# Nanobody mutations against a phosphomannose isomerase cupin domain

The target was the C-terminal cupin domain of a type II phosphomannose isomerase from the Parcubacteria group.

Target sequence: MEALEVRELPWGREEVLIKTDTVAVKLITVKPGQRNSLQRHARRAESWTILSDAGGTVHIDEAEMPAKEGAMFSVPVGALHRFTAPPDAEMKILEVWSGECDQNDIERLEDDYGRV

Starting nanobody sequence, numbered sequentially along the chain: QVQLQESGGGSVQPGGSLTLSCAASGYNVILFFMGWFRQAPGKENEGVAAINAPDGTITYADSVKGRFTISRDNAKDTVYLRMNSLKPEDTAIYYCASVVFDRVTREVALYWGQGTQVTVSS

The predicted pose of the binder on its target:
């Protein structure tokens, strides 16, 4: 089955597979050496499963952790978060939203592409 | 390939109960998300209940909270939807869906079952 929506972003792409008022499932691809904005959400939590095998890092609040294949992370409501691809390979993440799933519920604190 | 097969639909009176099941079959796959969706005549597909399998997070649509319970039998790759206190508004075709990771190809895909009819007659 094809994605409901594909969003191209400066750092990679998002493929929205499921989107309801209370859950979303996205496949995230981060280009080599790139990272998404440092961000948080007021009304949703996220979970991440790392699908790629070339590494990278995951940032949740004050913790920075290696993005090992198969690793799972919980991003509570309000937690600052970011993922960074390794310099020479893509990073792929299965991202699940739970709570109030509103695409506009985002606060960007840092962004390499000036979208703050 | 993954196949999802729903069962347990039928007709009940208001206030009645039904349990739906969705059995997943596939080789060398991991099921990351399993959920129930429904479509009533003339309406768009809506999410009912879901389990994010990696961390066990469960979500419900507001319209079913307190009446429906989703659960999963990890040993059988089967997800259940126990529906209590059924109302005529719950009448719909109920679909199981799963986001599946193929361990060999390392690709992700969304699969849907064929649907099972639930009818709550007044």
């Amino acid at each position: 089955m094809e994605a409901l929506e594909v969003r191209e972003l400066p750092w990679g792409r998002e493929e929205v597979l499921i989107k309801t008022d209370t859950v979303a499932v996205k496949l995230i691809t981060v280009k080599p050496g790139q990272r998404n904005s440092l961000q948080r959400h007021a009304r949703r939590a996220e979970s991440w499963t790392i699908l790629s095998d070339a590494g990278g890092t995951v940032h949740i609040d004050e913790a920075e952790m290696p993005a090992k294949e198969g690793a799972m992370f919980s991003v509570p409501v309000g937690a600052l978060h970011r993922f960074t691809a390794p310099p020479d390979a893509e990073m792929k993440i299965l991202e699940v939203w739970s709570g109030e799933c509103d695409q506009n519920d985002i606060e960007r604190l840092e962004d390499d592409y000036g979208r703050v | 390939q993954v196949q999802l097969q729903e069962s347990g639909g039928g007709s009940v009176q208001p206030g009645g109960s039904l349990t739906l099941s969705c059995a997943a079959s596939g080789y060398n796959v991991i099921l990351f998300f399993m959920g129930w969706f429904r479509q009533a005549p003339g309406k768009e597909n809506e999410g009912v209940a879901a389990i994010n399998a990696p961390d066990g997070t469960i979500t419900y649509a507001d319209s079913v909270k307190g009446r429906f319970t989703i659960s999963r039998d990890n040993a059988k790759d089967t997800v259940y939807l126990r529906m209590n206190s059924l109302k005529p508004e719950d009448t719909a075709i109920y679909y199981c869906a799963s986001v599946v990771f193929d361990r060999v190809t390392r690709e992700v895909a969304l699969y849907w079952g064929q649907g099972t009819q639930v009818t709550v007659s007044s």

Every structure and binding outcome described here came from computation, and none was measured experimentally.

Step 1. T59S: predicted binding held steady against the starting design, which remained the baseline (the best design so far). In the binder's CDR2, T59 rested against target S98, whereas serine only grazed target T22, V23 and S98. The threonine methyl group apparently contributed little.

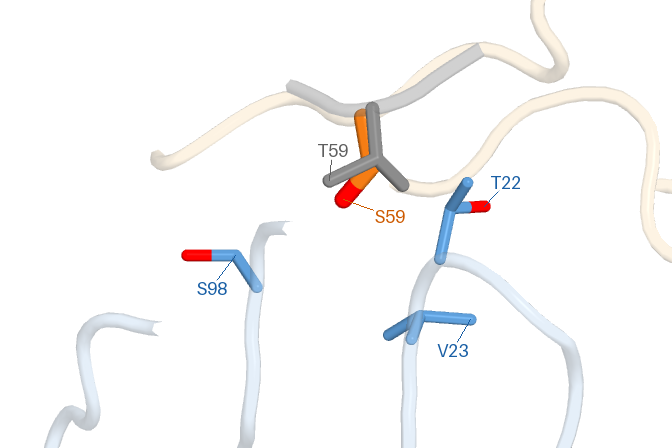
T59S near target T22, V23 and S98, with the old side chain in gray, the new one in orange and target residues in blue. Here and below, any dashes link polar atoms that lie close in one sampled model; some don't hold up in repeat predictions, and the text doesn't count them.

Step 2. R106Q gave a loss in predicted affinity and was dropped. The CDR3 arginine formed a salt bridge with target E69 and a hydrogen bond to the backbone of target L51. Glutamine, shorter and uncharged, made no lasting contact, which probably explained the loss.

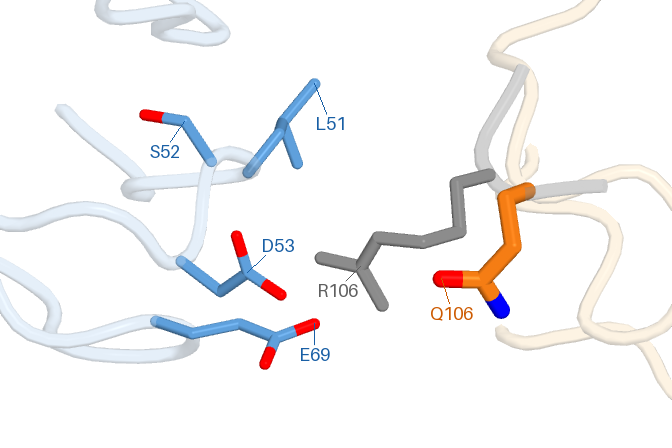
R106Q with target L51, S52, D53 and E69.

Step 3. For predicted binding, L110F was detrimental, so leucine stayed. This CDR3 residue lay against target I18, while phenylalanine met target M1, E2, A3 and L17 instead. Reaching the target's N-terminus seemed a poor exchange for the hydrophobic fit at I18.

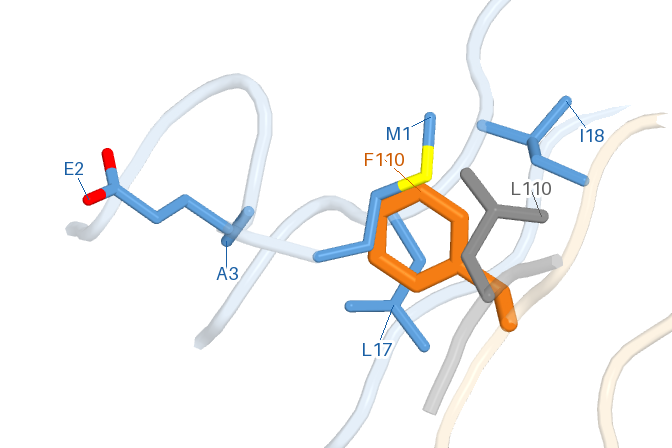
L110F with target M1, E2, A3, L17 and I18.

Step 4. Relative to the baseline, F33R strongly disfavored complex formation in the model and was discarded. In CDR1, F33 covered target I18, V23 and V25. With arginine, the binder could not be placed reliably, plausibly because this nonpolar patch offered nothing to offset a buried charge.

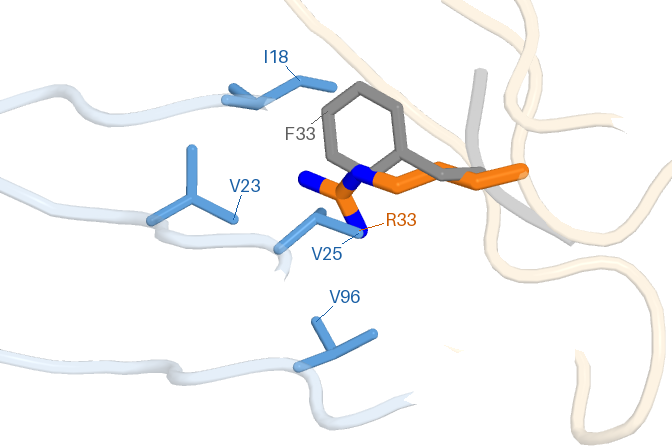
F33R with target I18, V23, V25 and V96.

Step 5. With F33P/N52D, the complex was predicted to be about as stable as before, and neither mutation was kept. Proline gave up the ring's contacts and touched target V96. In CDR2, aspartate preserved the asparagine's hydrogen bond to target S47 and its packing against V96, while binder P54 also reached S47. The separate effects of the two mutations remained unknown.

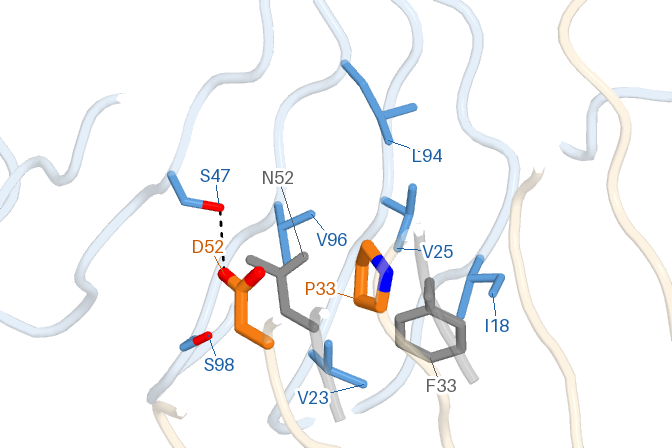
F33P/N52D with target I18, V23, V25, S47 and V96.

Step 6. F33T: computed binding stayed level with the baseline, which was retained. Threonine kept target V25 but lost I18 and V23, and binder V99 left target L17. An aromatic ring therefore seemed dispensable at position 33.

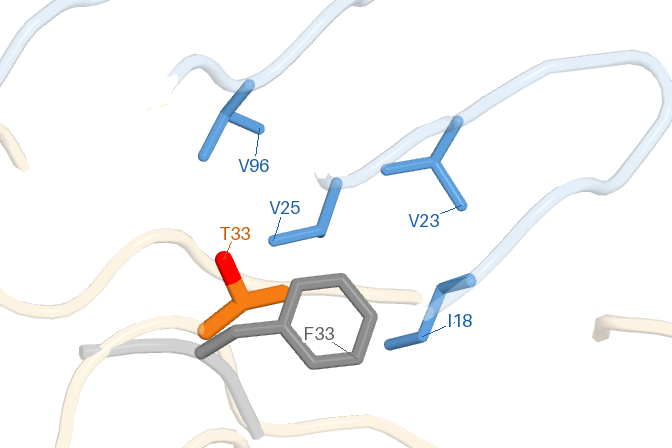
F33T with target I18, V23, V25 and V96.

Step 7. F33M gave parity in predicted affinity and was not adopted. Methionine, flexible and nonpolar, still lay against target I18 and V25. Binder F37 and A50 took over contact with target V23, and the backbone of binder G47 bonded to target T22, perhaps compensating for the missing ring.

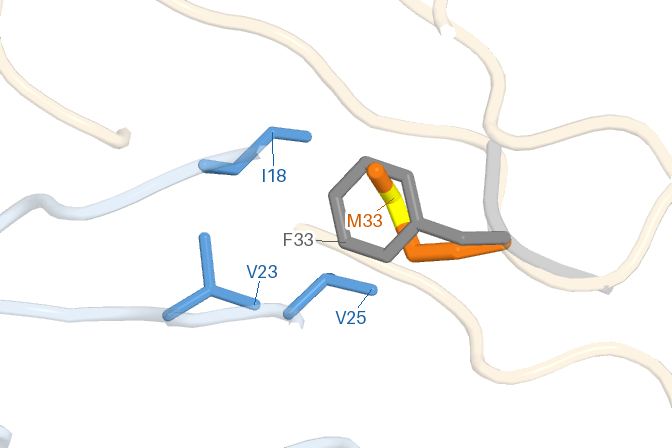
F33M with target I18, V23 and V25.

Step 8. R106E was detrimental to modelled binding, and arginine stayed. Glutamate lost both the hydrogen bond to target L51 and the salt bridge to target E69. Charge repulsion may have contributed, but neutral glutamine had also fared worse, so the missing arginine contacts were the simpler explanation.

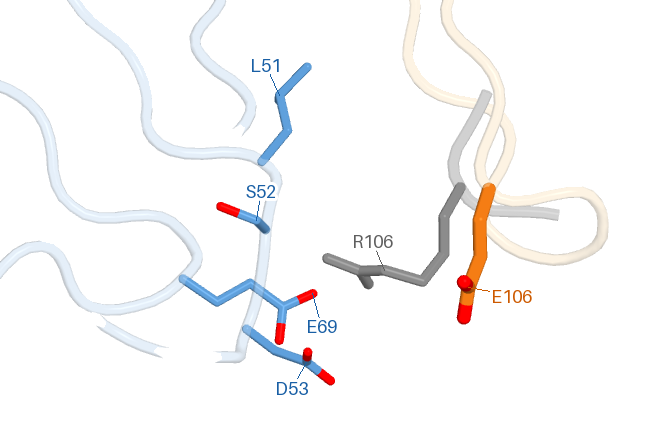
R106E with target L51, S52, D53 and E69.

Step 9. A53L was predicted to favor complex formation and entered the baseline. Neither alanine nor leucine at this CDR2 position touched the target consistently, so the contacts did not explain the gain. An effect on the loop's shape was possible but untested.

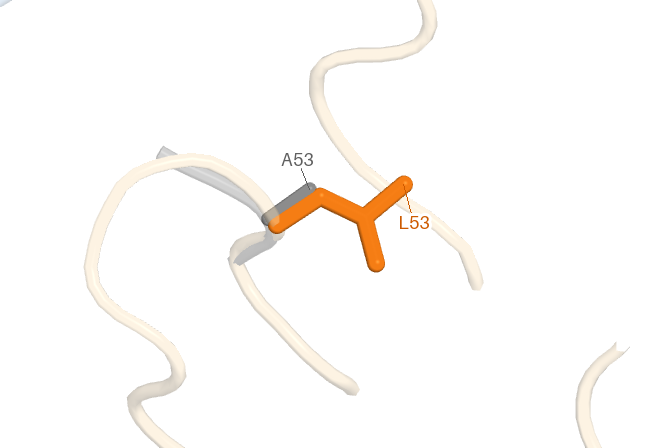
A53L, with no target residue close enough to be drawn.

Step 10. With V108Y, the complex was predicted to be far less stable, and valine was retained. This CDR3 valine sat against target L27, whereas tyrosine met target L51 and K92, and the binder shifted. Despite some new contacts, binder F33, N52 and V99 lost target I18, V96 and V25, respectively. The ring was probably too bulky for the site.

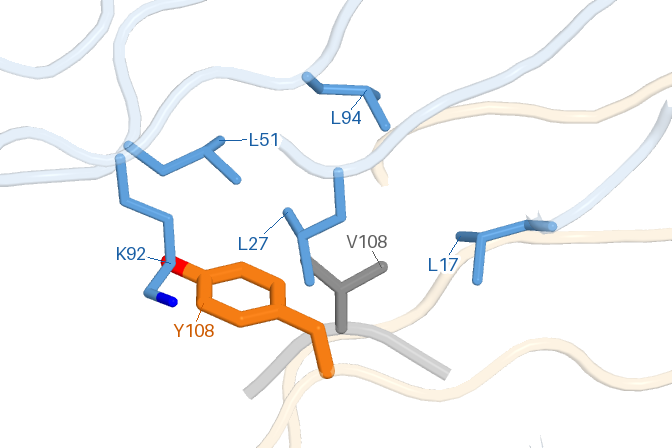
V108Y with target L17, L27, L51, K92 and L94.

Step 11. F33Y: predicted binding deteriorated, and the baseline stood. Tyrosine covered the same target residues, I18, V23 and V25, but binder F37 lost target I18 and binder T59 lost target S98. Since threonine had been tolerated, the likely problem was where the hydroxyl sat, at the tip of a rigid ring on a nonpolar surface.

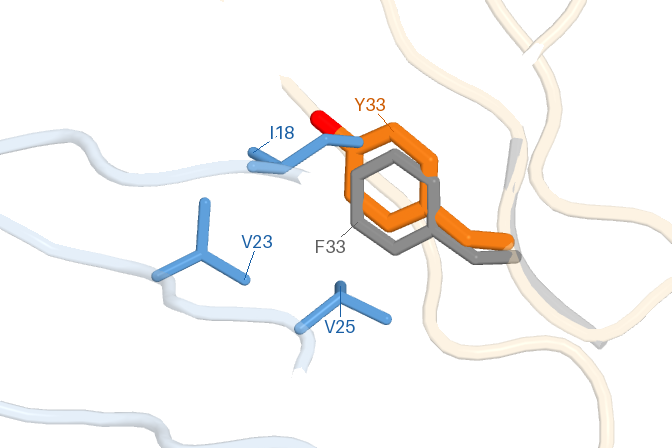
F33Y with target I18, V23 and V25.

Step 12. D55W left predicted affinity about equal and was not carried forward. The CDR2 aspartate only brushed target S47 and S74, while tryptophan hydrogen-bonded to S47 and spread over target M72, F73 and S74. Binder T59 and V99 lost target S98 and L94, respectively, which may have cancelled any benefit.

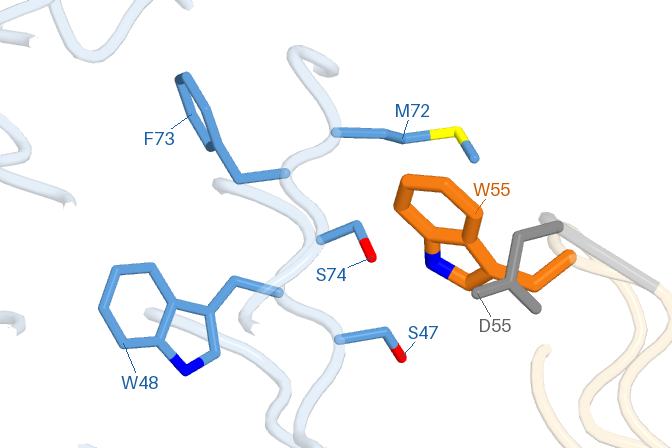
D55W with target S47, M72, F73 and S74.

Step 13. For computed binding, F101W was neutral, so the baseline was unchanged. Both rings at this CDR3 position leaned on target L51. Tryptophan also reached target E69, and binder R106 gained a salt bridge to target D53, but these additions brought no evident advantage.

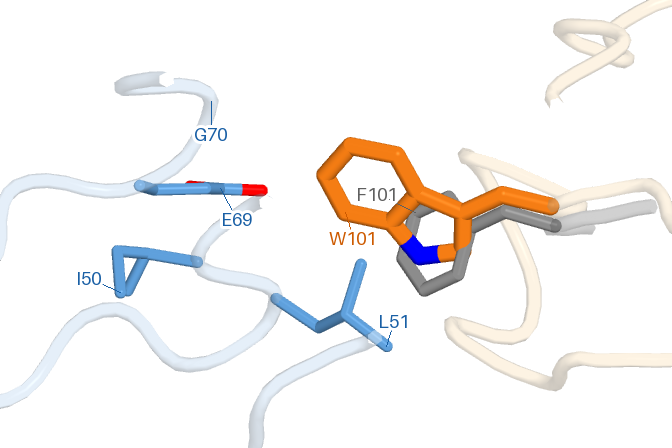
F101W with target I50, L51, E69 and G70.

Step 14. Relative to the baseline, R106N was predicted to disfavor the complex and was dropped. Asparagine held neither the backbone of target L51 nor the side chain of E69. As with glutamine and glutamate, polarity seemed insufficient without arginine's reach and positive charge.

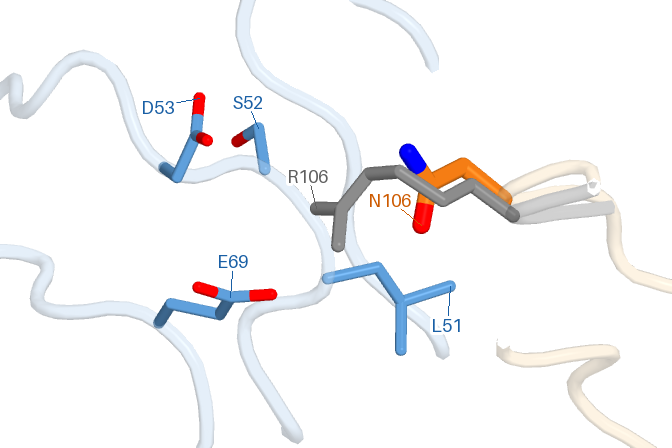
R106N with target L51, S52, D53 and E69.

Step 15. Once the binder acquired F32L, the modelled complex was more stable, and the mutation joined A53L in the baseline. In CDR1, leucine kept the phenylalanine's contacts with target L51 and L94 but released T49. Binder F33 gained target V96, binder F37 gained target V23, and the backbone of binder G47 bonded to target T22. The smaller side chain may have let the binder settle better, even though its N52 lost the hydrogen bond to target S47.

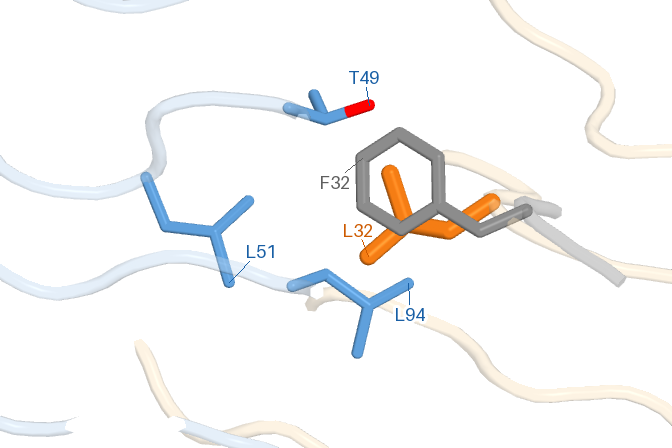
F32L with target T49, L51 and L94.

Step 16. V108E gave a large loss in predicted affinity and was discarded. Valine touched target M1 and L27 in this baseline. Glutamate kept L27, reached target L51 and formed a salt bridge with target K92. The cost of placing a charge among leucines probably outweighed that pairing.

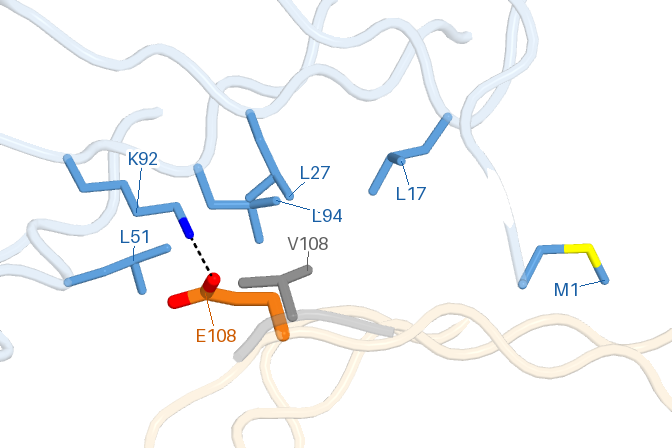
V108E with target M1, L27, L51 and K92.

Step 17. F101H was detrimental to predicted binding and was not kept. Histidine still contacted target L51, and binder N52 regained its bond to target S47, so the contacts alone did not explain the decline. A more polar ring may have been a poorer partner for leucine than phenylalanine or tryptophan.

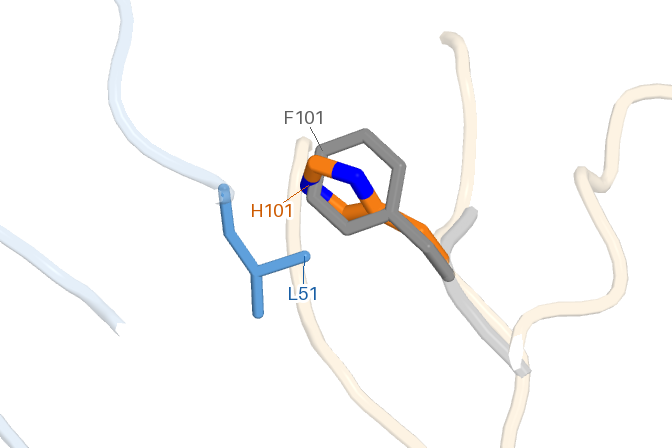
F101H with target L51.

Step 18. L31Y seemed to leave complex formation unaffected in the model, and the baseline stood. Neither side chain at this CDR1 position engaged the target consistently, which fitted the neutral result.

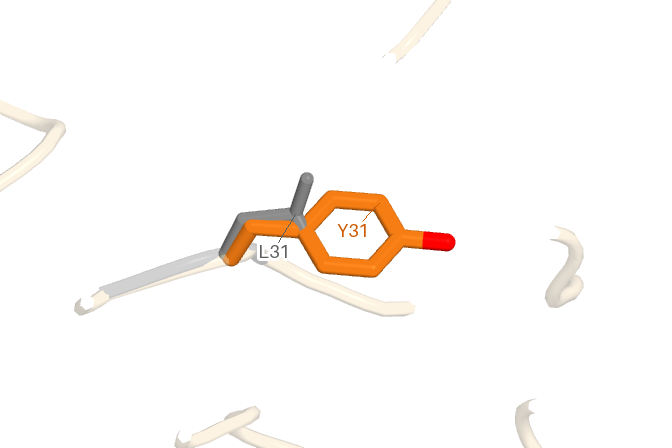
L31Y, with no target residue near enough to be shown.

Step 19. With N52Q/F101I, the complex was predicted to be more stable, and both mutations were kept. Binder N52 had only skimmed the target, whereas the longer glutamine hydrogen-bonded to target S47 and T49 and packed against M72 and V96. Isoleucine retained only marginal contact with target L51. The binder's G47 backbone gained a bond to target T20, binder W112 replaced F33 on target I18, and binder R106 lost a salt bridge to target D53. The glutamine's bonds were a plausible source of the gain, but neither mutation was tested alone.

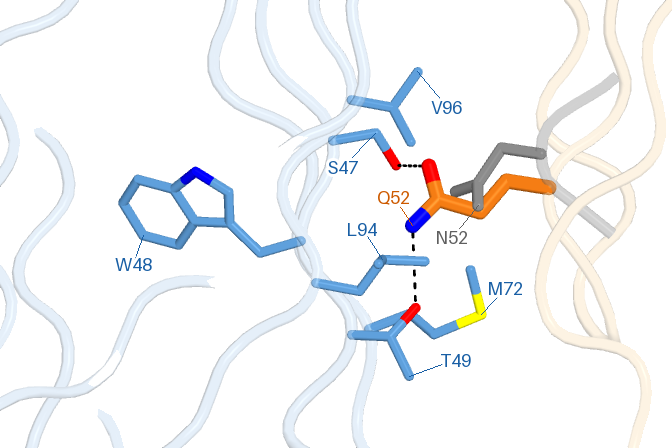
N52Q with target S47, T49, M72 and V96.

The best design carried F32L/N52Q/A53L/F101I. Its predicted binding was far better than that of the starting nanobody, and its interface was modelled with confidence.

Final sequence: QVQLQESGGGSVQPGGSLTLSCAASGYNVILLFMGWFRQAPGKENEGVAAIQLPDGTITYADSVKGRFTISRDNAKDTVYLRMNSLKPEDTAIYYCASVVIDRVTREVALYWGQGTQVTVSS

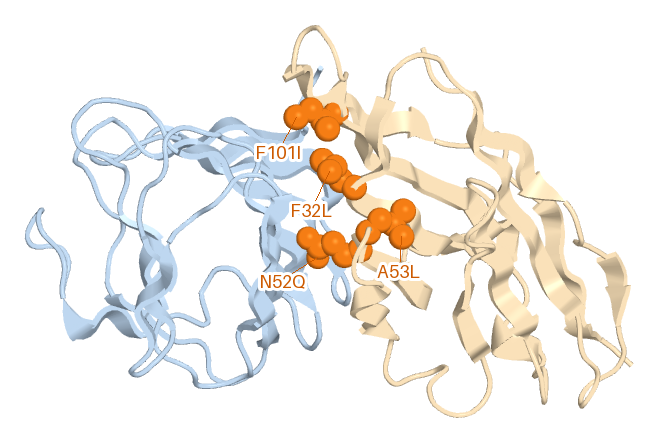
The whole final complex, with the target in pale blue, the binder in pale orange and the side chains that differ from the start as orange spheres.

Overall, the predictions favored a binder that covered the target's hydrophobic strands with nonpolar side chains. Binder L32, preferred over phenylalanine, sat on target L51 and L94, binder F33 on target V23, V25 and V96, and the compact binder V108 on target M1 and L27. Binder F37, V99, L110 and W112 covered the area around target L17 and I18.

The favored polar anchors were arginine at binder 106, holding target E69 and the L51 backbone, and the binder's G47 backbone, bonded to target T20 and T22. Glutamine at binder 52, reaching target S47 and T49, was favored together with isoleucine at binder 101. Leucine at binder 53 helped without lasting target contact.

The predictions argued against replacing binder R106, and against arginine or tyrosine at 33, glutamate or tyrosine at 108, histidine at 101 and phenylalanine at 110. Extra contacts from tryptophan at 55 or 101 brought no predicted gain, suggesting that fit and matching polarity mattered more than added bulk.